Designing a nanobody against DNA-N1-methyladenine dioxygenase

The nanobody covers a mostly helical surface of DNA-N1-methyladenine dioxygenase from Gammaproteobacteria. One helix offers small alanines, a glutamine and a glutamate, and another offers a glutamate, leucines, a threonine and an arginine. The binder meets them with its CDR loops and part of its framework.

Target sequence: MTNTPKQLGLLGKRTDVLQLPDADIEYRPGFLEHAAAMALFEQLLAETDWRQETVQVYGKSHLTPRLSCWMGDAGLDYQYSNMTMSPTPWSELLQTLKARLESATGDKFNSVLINLYRDGADSNGWHSDDEPELGESPVIASVSLGAVRDFKLRRKNKSGESYSLALEHGSLLMMRGSTQRYWQHQIPKRAHAGPRINLTFRFVY

Starting nanobody: EVQLVESGGGLVQAGGSLRLSCVASGITIEDEYMAWYRQPPGNERDWVATIGKSTIKYADSVKGRFTVSRDNAKNTLYLQMNSLEPEDTATYYCWDLAYDIWGQGTLVTVSS

Computed backbone of the complex, before any changes:
Amino acid sequence: MTNTPKQLGLLGKRTDVLQLPDADIEYRPGFLEHAAAMALFEQLLAETDWRQETVQVYGKSHLTPRLSCWMGDAGLDYQYSNMTMSPTPWSELLQTLKARLESATGDKFNSVLINLYRDGADSNGWHSDDEPELGESPVIASVSLGAVRDFKLRRKNKSGESYSLALEHGSLLMMRGSTQRYWQHQIPKRAHAGPRINLTFRFVY
Amino acid sequence: EVQLVESGGGLVQAGGSLRLSCVASGITIEDEYMAWYRQPPGNERDWVATIGKSTIKYADSVKGRFTVSRDNAKNTLYLQMNSLEPEDTATYYCWDLAYDIWGQGTLVTVSS
Repeated sequence: MTNTPKQLGLLGKRTDVLQLPDADIEYRPGFLEHAAAMALFEQLLAETDWRQETVQVYGKSHLTPRLSCWMGDAGLDYQYSNMTMSPTPWSELLQTLKARLESATGDKFNSVLINLYRDGADSNGWHSDDEPELGESPVIASVSLGAVRDFKLRRKNKSGESYSLALEHGSLLMMRGSTQRYWQHQIPKRAHAGPRINLTFRFVY
Repeated sequence: EVQLVESGGGLVQAGGSLRLSCVASGITIEDEYMAWYRQPPGNERDWVATIGKSTIKYADSVKGRFTVSRDNAKNTLYLQMNSLEPEDTATYYCWDLAYDIWGQGTLVTVSS
């Protein structure tokens, strides 16, 4: 087996289901029309209250290599490092986009994590969205705006191939079923990339 | 069942005015996040203006000349276009974000 990531193939322009074991991943290029997606990107870039979070690695604090904002339903609380975090209230834009996603997919969401990758030096390392508050089979809707970035997938259980998917402007990536149980994903650094906003809609129990 | 139908386009001389209408059926437009876009001949679709419950925004190229509004009683979105220039020539579309629907468009031609 080569260690070179395989580029996942896309079937048709409307939707594709990736053929990976123990994963339920659907990619819809053009979920938002290009001009609409660009307008949303510019509005979010200008108006979001961006913060740069800190994570602890072996007792040392490090800034995450991206900016973020967490929005969600009132009364929704999240435990982080023995602190209770409350989400920012929904903006009109994102609550409307949530409604569109719910109608288009049949899923429900009560929060969105907004990530800004300012350039190619910003990234999100290998992880799964598998916190207990997301339940046993999390449904994750990821809307991409702006620059195209590679999304990489690998299986948790050990060495094997990694897979790559280019997340296009205006696209929707859905992850369901056992995906977060068995797979990790990342947005790797790149030498050159323009800014990208990712909207990750989730249901927090 | 949900439709948006634009009207009010036509030929107008530079410096003139037009008001476009977008009549909605199958949805109630009150508080909807909606927008006007335009597609110049041979070009891609460009954003013009957005209106929501608390949001009103304009592209830089139309600020001060165009006004988006709505009449909830008539279930109609408007675009008032003043001081028209030849570069405003385009097919104008209305769009609803939540329902992801577009109208058929109405052509505006601005002669010099």

Residues are numbered sequentially along each chain, not by an antibody scheme. All structures and binding effects here, however believable, are computed rather than measured. Each step alters the running best, initially the starting nanobody, and is compared with it.

Q: Binder Lys57, in CDR2, rests against target Gln43 and forms a salt bridge with target Glu47. What follows from changing lysine 57 to arginine?

A: Predicted affinity increases, and this becomes the running best. Arg57 still rests against target Gln43 and now hydrogen-bonds to it, though the salt bridge is absent from this model. Arginine's broad guanidinium group probably reaches the glutamine more readily.

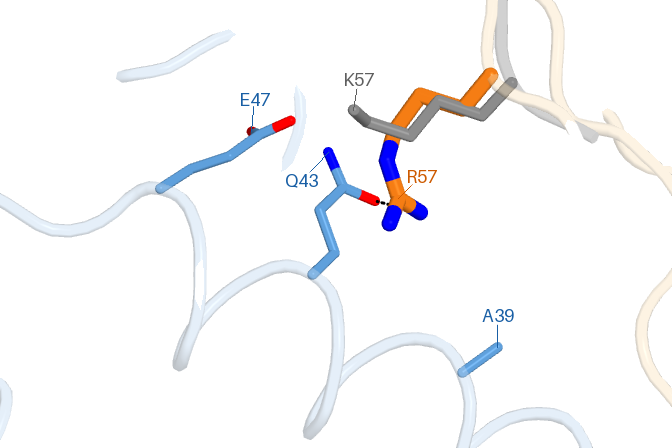
Lysine 57 to arginine near target Ala39, Gln43 and Glu47, with the old side chain gray, the new one orange and target residues blue. The close-ups each come from a single predicted structure, whose polar contacts are dashed; the text counts only contacts that most of the models share.

Q: Binder Thr55, in CDR2, hydrogen-bonds to target Glu92 through both backbone and side chain. How does threonine 55 to serine fare?

A: Predicted affinity decreases sharply, so Thr55 stays. No reliable binding arrangement emerges. Serine keeps the hydroxyl, which suggests that threonine's methyl group helps hold the loop or the hydroxyl in position.

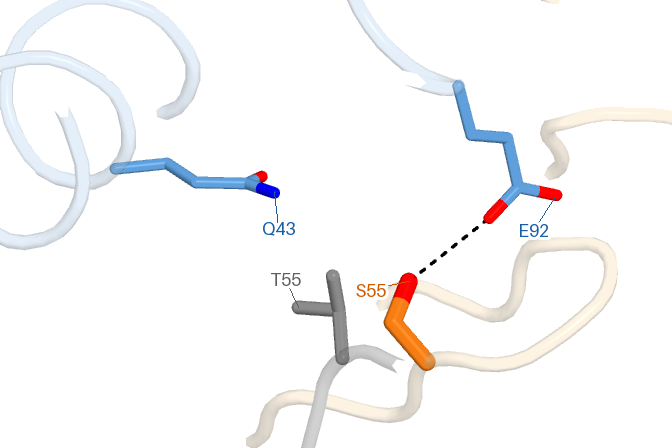
Threonine 55 to serine, with target Gln43 and Glu92.

Q: Binder Ile29, in CDR1, has no lasting contact with the target. What does isoleucine 29 to leucine do?

A: It increases predicted affinity, and Leu29 joins Arg57 in the running best. Leucine makes no lasting contact either, so the interface offers no explanation. An effect on the loop's shape is possible.

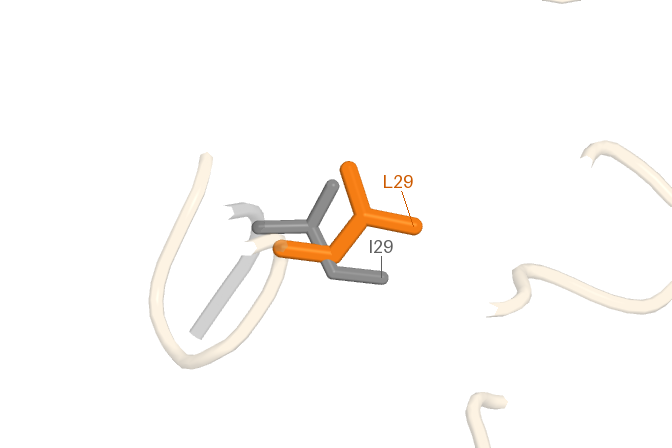
Isoleucine 29 to leucine, with no target residue near enough to draw.

Q: Binder Ala98, in CDR3, only grazes target Thr96 and Arg100. What happens with alanine 98 to phenylalanine?

A: There is a large decrease in predicted affinity, and the change is dropped. The ring lies against target Leu93, Thr96, Leu97 and Arg100. However, binder Arg45 loses target Ala35, binder Trp102 loses target Glu33, and binder Leu97 loses its backbone hydrogen bond to target Arg100. In this placement, the ring seems to gain its contacts at the expense of others.

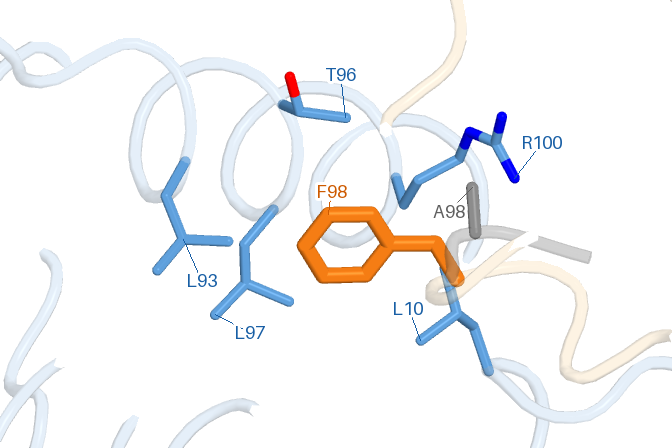
Alanine 98 to phenylalanine, with target Leu93, Thr96, Leu97 and Arg100.

Q: With Leu29 now in the binder, its Thr55 still hydrogen-bonds to target Glu92. What does threonine 55 to serine do in this setting?

A: Predicted affinity again decreases steeply, and Thr55 is retained. The complex cannot be modelled with confidence, consistent with a need for threonine's branched shape as well as its hydroxyl.

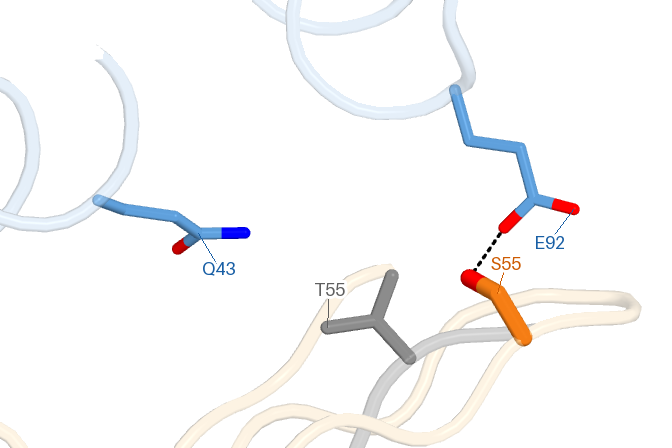
Threonine 55 to serine beside target Gln43 and Glu92.

Q: Binder Tyr33, in CDR1, hydrogen-bonds to target Gln43 and lies against target Glu92, Leu93 and Thr96. What comes of tyrosine 33 to arginine?

A: A large decrease in predicted affinity leaves the running best as it is. The binder finds no convincing placement. Tyrosine links both helices, and a flexible, charged chain is probably a poor substitute for its flat ring.

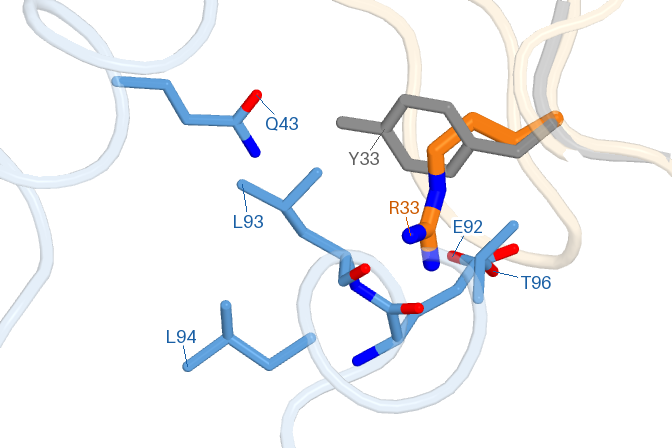
Tyrosine 33 to arginine, with target Gln43, Glu92, Leu93 and Thr96.

Q: Binder Gly52, in CDR2, just brushes target Glu92. What is the effect of glycine 52 to isoleucine?

A: Predicted affinity decreases greatly, so glycine remains. No dependable complex is modelled. A branched side chain may crowd the loop where it wraps around target Glu92, or forbid a backbone shape that glycine allows.

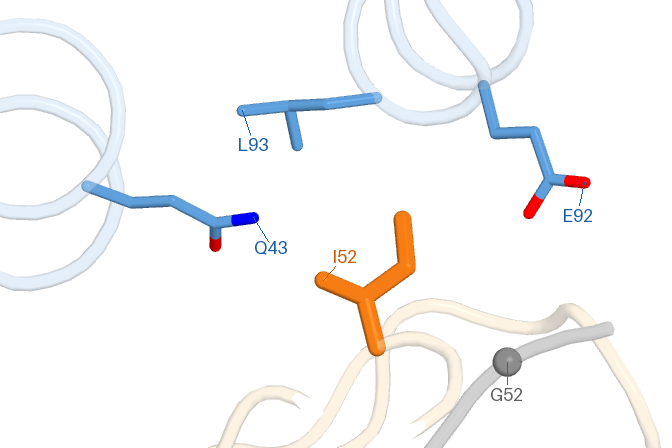
Glycine 52 to isoleucine, with target Gln43, Glu92 and Leu93.

Q: Binder Asp31, in CDR1, is only marginally in touch with target Glu92. How does aspartate 31 to arginine turn out?

A: The change is discarded, as predicted affinity decreases sharply. Arg31 has the same marginal contact and forms no salt bridge, despite its opposite charge to the glutamate. The contacts leave the loss unexplained.

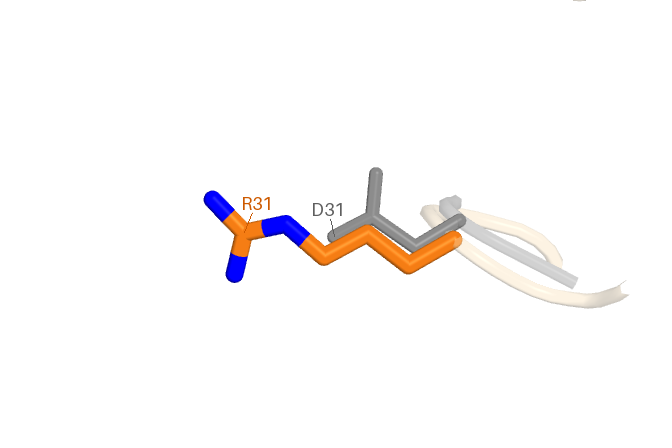
Aspartate 31 to arginine, with no target residue close enough to show.

Q: Binder Ser54, in CDR2, hydrogen-bonds to target Glu92 through its backbone and its hydroxyl. What about serine 54 to tyrosine?

A: Predicted affinity decreases by a wide margin, and Ser54 stays. The backbone bond survives, but the side-chain bond goes, the binder shifts, and its Arg57 loses the hydrogen bond to target Gln43. Tyrosine's hydroxyl probably sits too far out to replace serine's.

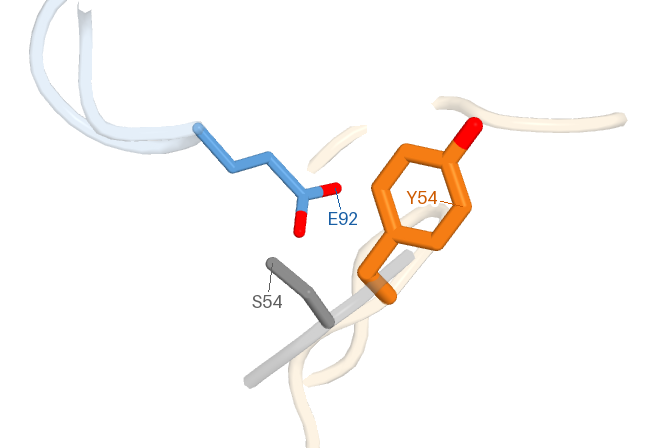
Serine 54 to tyrosine, with target Glu92.

Q: Binder Ser54 and Thr55 both hydrogen-bond to target Glu92. What happens when serine 54 to isoleucine is paired with threonine 55 to glutamine?

A: The pair greatly decreases predicted affinity and is not kept. The binder sits differently, with Ile54 touching target Glu42 and bonding to it through the backbone, while Gln55 skims target Glu42, Leu45 and Ala46. Losing the short hydroxyl side chains likely releases target Glu92, though the two changes cannot be judged separately.

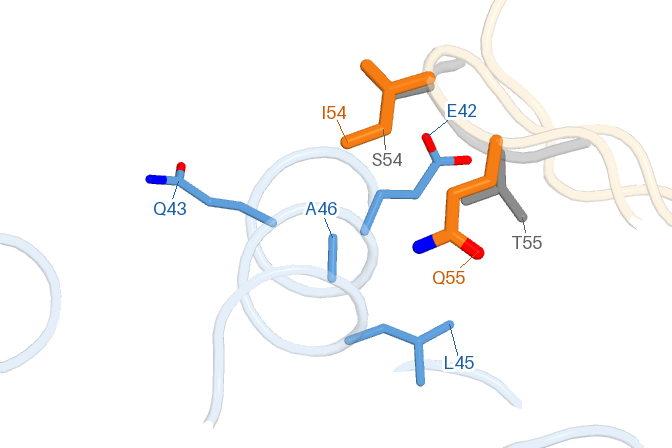
Serine 54 to isoleucine and threonine 55 to glutamine, with target Glu42, Gln43, Leu45 and Ala46.

Q: Binder Asp100, in CDR3, lies against target Arg100 and forms a salt bridge with it. Where does aspartate 100 to phenylalanine lead?

A: To a large decrease in predicted affinity, so Asp100 remains. The model yields no trustworthy arrangement. A ring can stack on arginine, but here it apparently cannot replace the charge pairing.

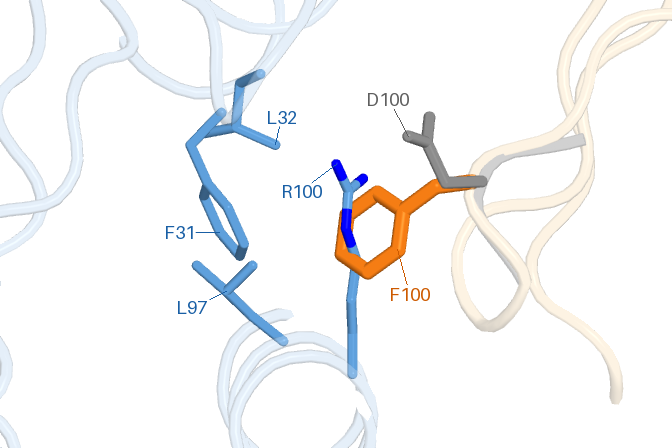
Aspartate 100 to phenylalanine, with target Phe31, Leu32, Leu97 and Arg100.

Q: Binder Tyr33 sets its ring against target Glu92, Leu93 and Thr96 and bonds to target Gln43. How does tyrosine 33 to tryptophan compare?

A: Predicted affinity decreases steeply, and tyrosine is retained. The binder's placement becomes uncertain. Tryptophan is aromatic but bulkier and lacks the hydroxyl, so the site probably needs more than just a ring.

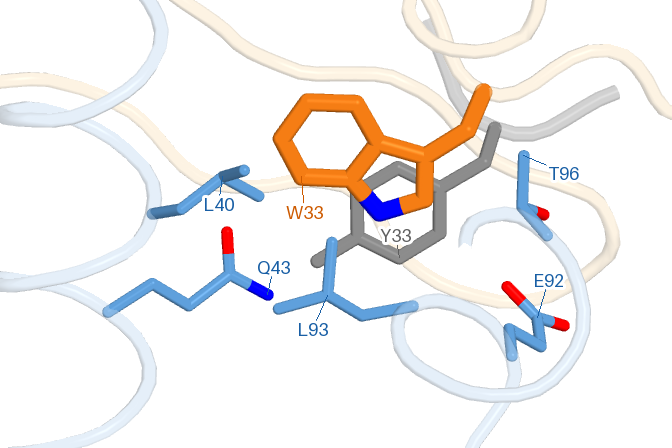
Tyrosine 33 to tryptophan, with target Leu40, Gln43, Glu92, Leu93 and Thr96.

Q: Binder Glu32, in CDR1, makes no persistent target contact, while binder Thr55 bonds to target Glu92. What results from glutamate 32 to histidine together with threonine 55 to serine?

A: Neither is carried forward, because predicted affinity decreases heavily. No credible complex appears. The serine change does this by itself, so little can be concluded about the histidine.

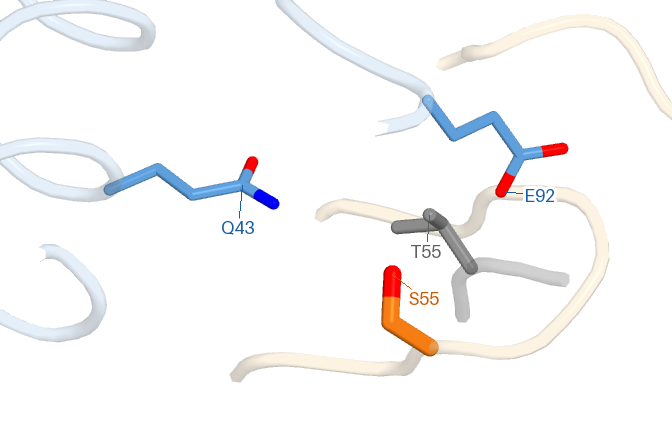
Threonine 55 to serine, one of this step's changes, with target Gln43 and Glu92.

Q: Binder Glu32 has no stable target contact, and binder Ala98 grazes target Thr96 and Arg100. What if glutamate 32 to histidine accompanies alanine 98 to phenylalanine?

A: Predicted affinity decreases greatly, and the running best stands. His32 makes no stable contact, Phe98 rests on target Ala99, and binder Arg57 loses its hydrogen bond to target Gln43. As with phenylalanine alone, a contact elsewhere suffers, which may contribute to the loss.

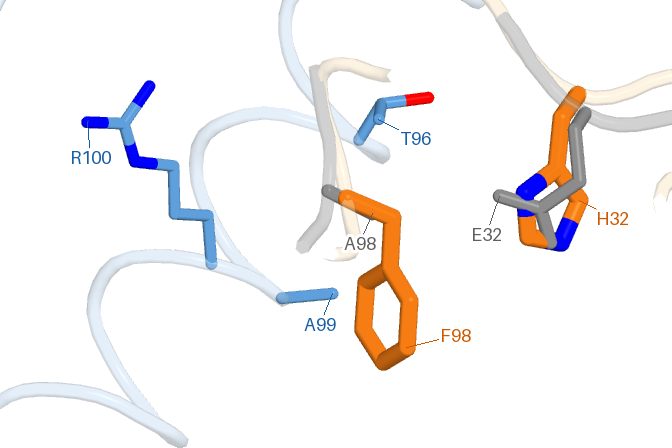
Alanine 98 to phenylalanine and glutamate 32 to histidine, with target Thr96, Ala99 and Arg100.

Q: Binder Leu97, in CDR3, leans on target Thr96 and makes a backbone hydrogen bond to target Arg100. What does leucine 97 to glutamate bring?

A: A steep decrease in predicted affinity, so leucine stays. The binder moves to another site, where Glu97 touches target Pro65. The original spot probably disfavors a charge in place of a nonpolar side chain.

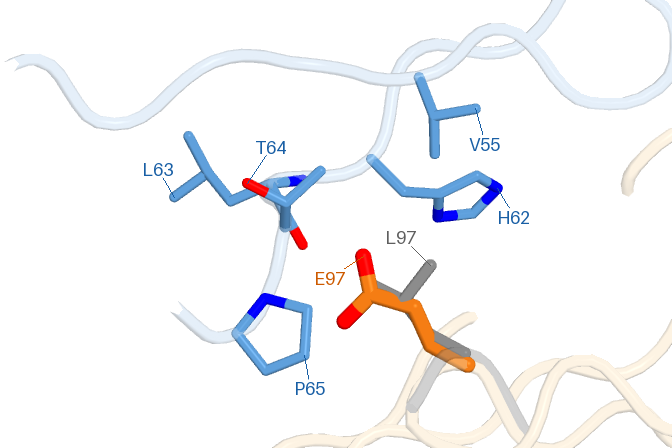
Leucine 97 to glutamate, with target Val55, His62, Leu63, Thr64 and Pro65.

Q: Binder Tyr33 spans target Gln43, Glu92, Leu93 and Thr96. What is the result of tyrosine 33 to leucine?

A: Predicted affinity decreases sharply and the change is set aside. There is no reliable placement. Together with the arginine and tryptophan results, this suggests that the site needs tyrosine's combination of ring, size and hydroxyl.

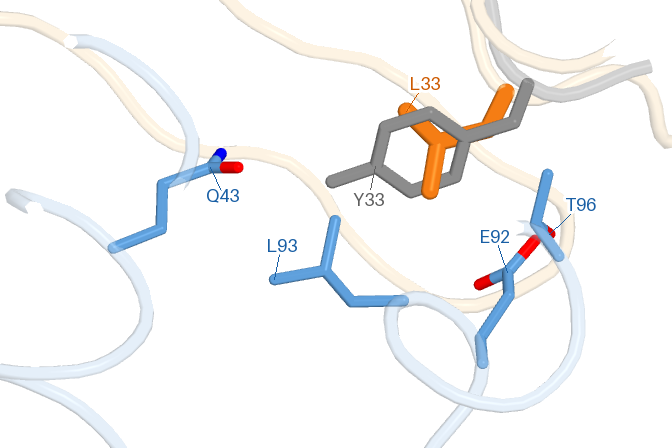
Tyrosine 33 to leucine, with target Gln43, Glu92, Leu93 and Thr96.

Q: Binder Leu97 contacts target Thr96 and, through its backbone, target Arg100. How does leucine 97 to glutamine do?

A: Leucine is kept, since predicted affinity decreases greatly. No confident model results. Glutamine is neutral, so charge alone is unlikely to explain the glutamate result, and the position appears to need nonpolar bulk.

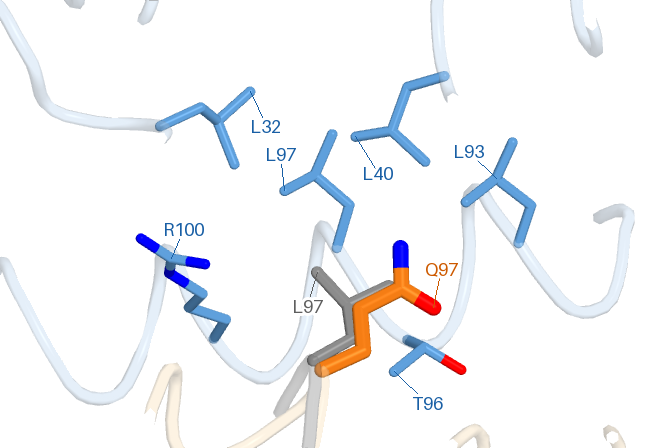
Leucine 97 to glutamine, with target Leu32, Leu40, Leu93, Thr96, Leu97 and Arg100.

Q: Binder Glu30, in CDR1, has no lasting target contact, and binder Ala98 brushes target Thr96 and Arg100. What follows from glutamate 30 to aspartate with alanine 98 to phenylalanine?

A: Predicted affinity increases, and both changes enter the running best. Asp30 makes no lasting contact, while Phe98 lies against target Ala99, Arg100 and Ser103, and the contacts lost with phenylalanine alone are preserved. Asp30 may indirectly favor this placement of the ring, but the contacts do not show how. It is never tried alone, so the gain belongs to the pair.

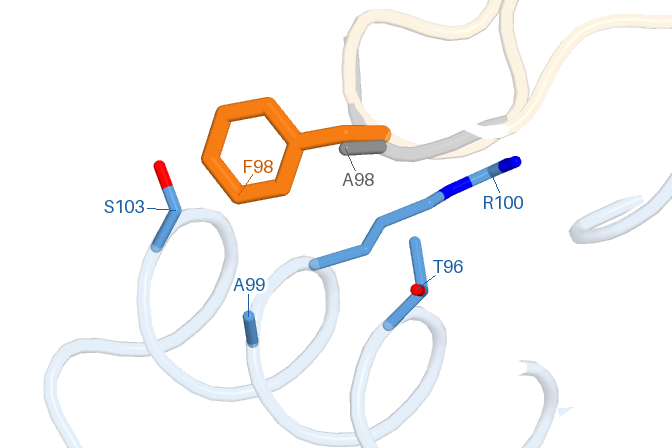
Alanine 98 to phenylalanine, with target Thr96, Ala99, Arg100 and Ser103.

The best design overall carries Leu29, Asp30, Arg57 and Phe98. Its predicted affinity is far above that of the start, and its interface is modelled with confidence, with binder Arg57 both hydrogen-bonded to target Gln43 and salt-bridged to target Glu47.

Final nanobody: EVQLVESGGGLVQAGGSLRLSCVASGITLDDEYMAWYRQPPGNERDWVATIGKSTIRYADSVKGRFTVSRDNAKNTLYLQMNSLEPEDTATYYCWDLFYDIWGQGTLVTVSS

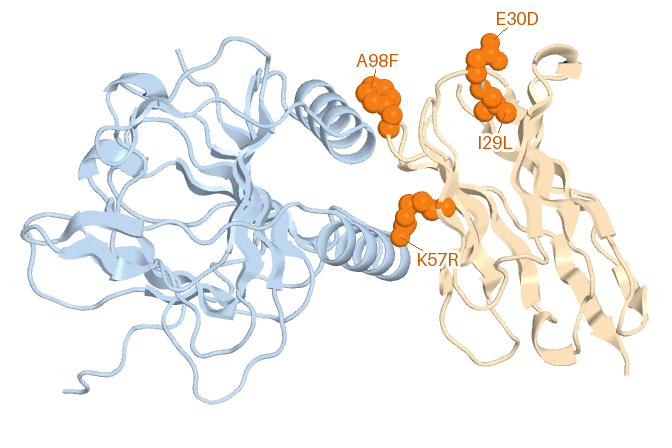
The whole final complex, with the target pale blue, the binder pale orange and side chains that differ from the start as orange spheres.

For this target, the predictions favor a compact CDR2 around target Glu92, with glycine at binder position 52, a backbone hydrogen bond from 53, serine at 54 and threonine at 55. They favor tyrosine at binder 33 to link the helices and arginine at 57 for target Gln43 and Glu47. In CDR3, they favor nonpolar leucine at binder 97 against target Thr96 and aspartate at 100 opposite target Arg100. Binder Tyr37, Arg45, Trp47, Trp95 and Trp102 cover target Glu33, Ala35, Ala36 and Ala39, though these binder positions are never varied.

Away from the contacts, the predictions prefer leucine at binder 29, and they favor phenylalanine at 98 only in company with aspartate at 30. They argue against added bulk at binder 52 or 54, serine at 55, arginine at 31, polar side chains at 97, and giving up either the tyrosine at 33 or the negative charge at 100.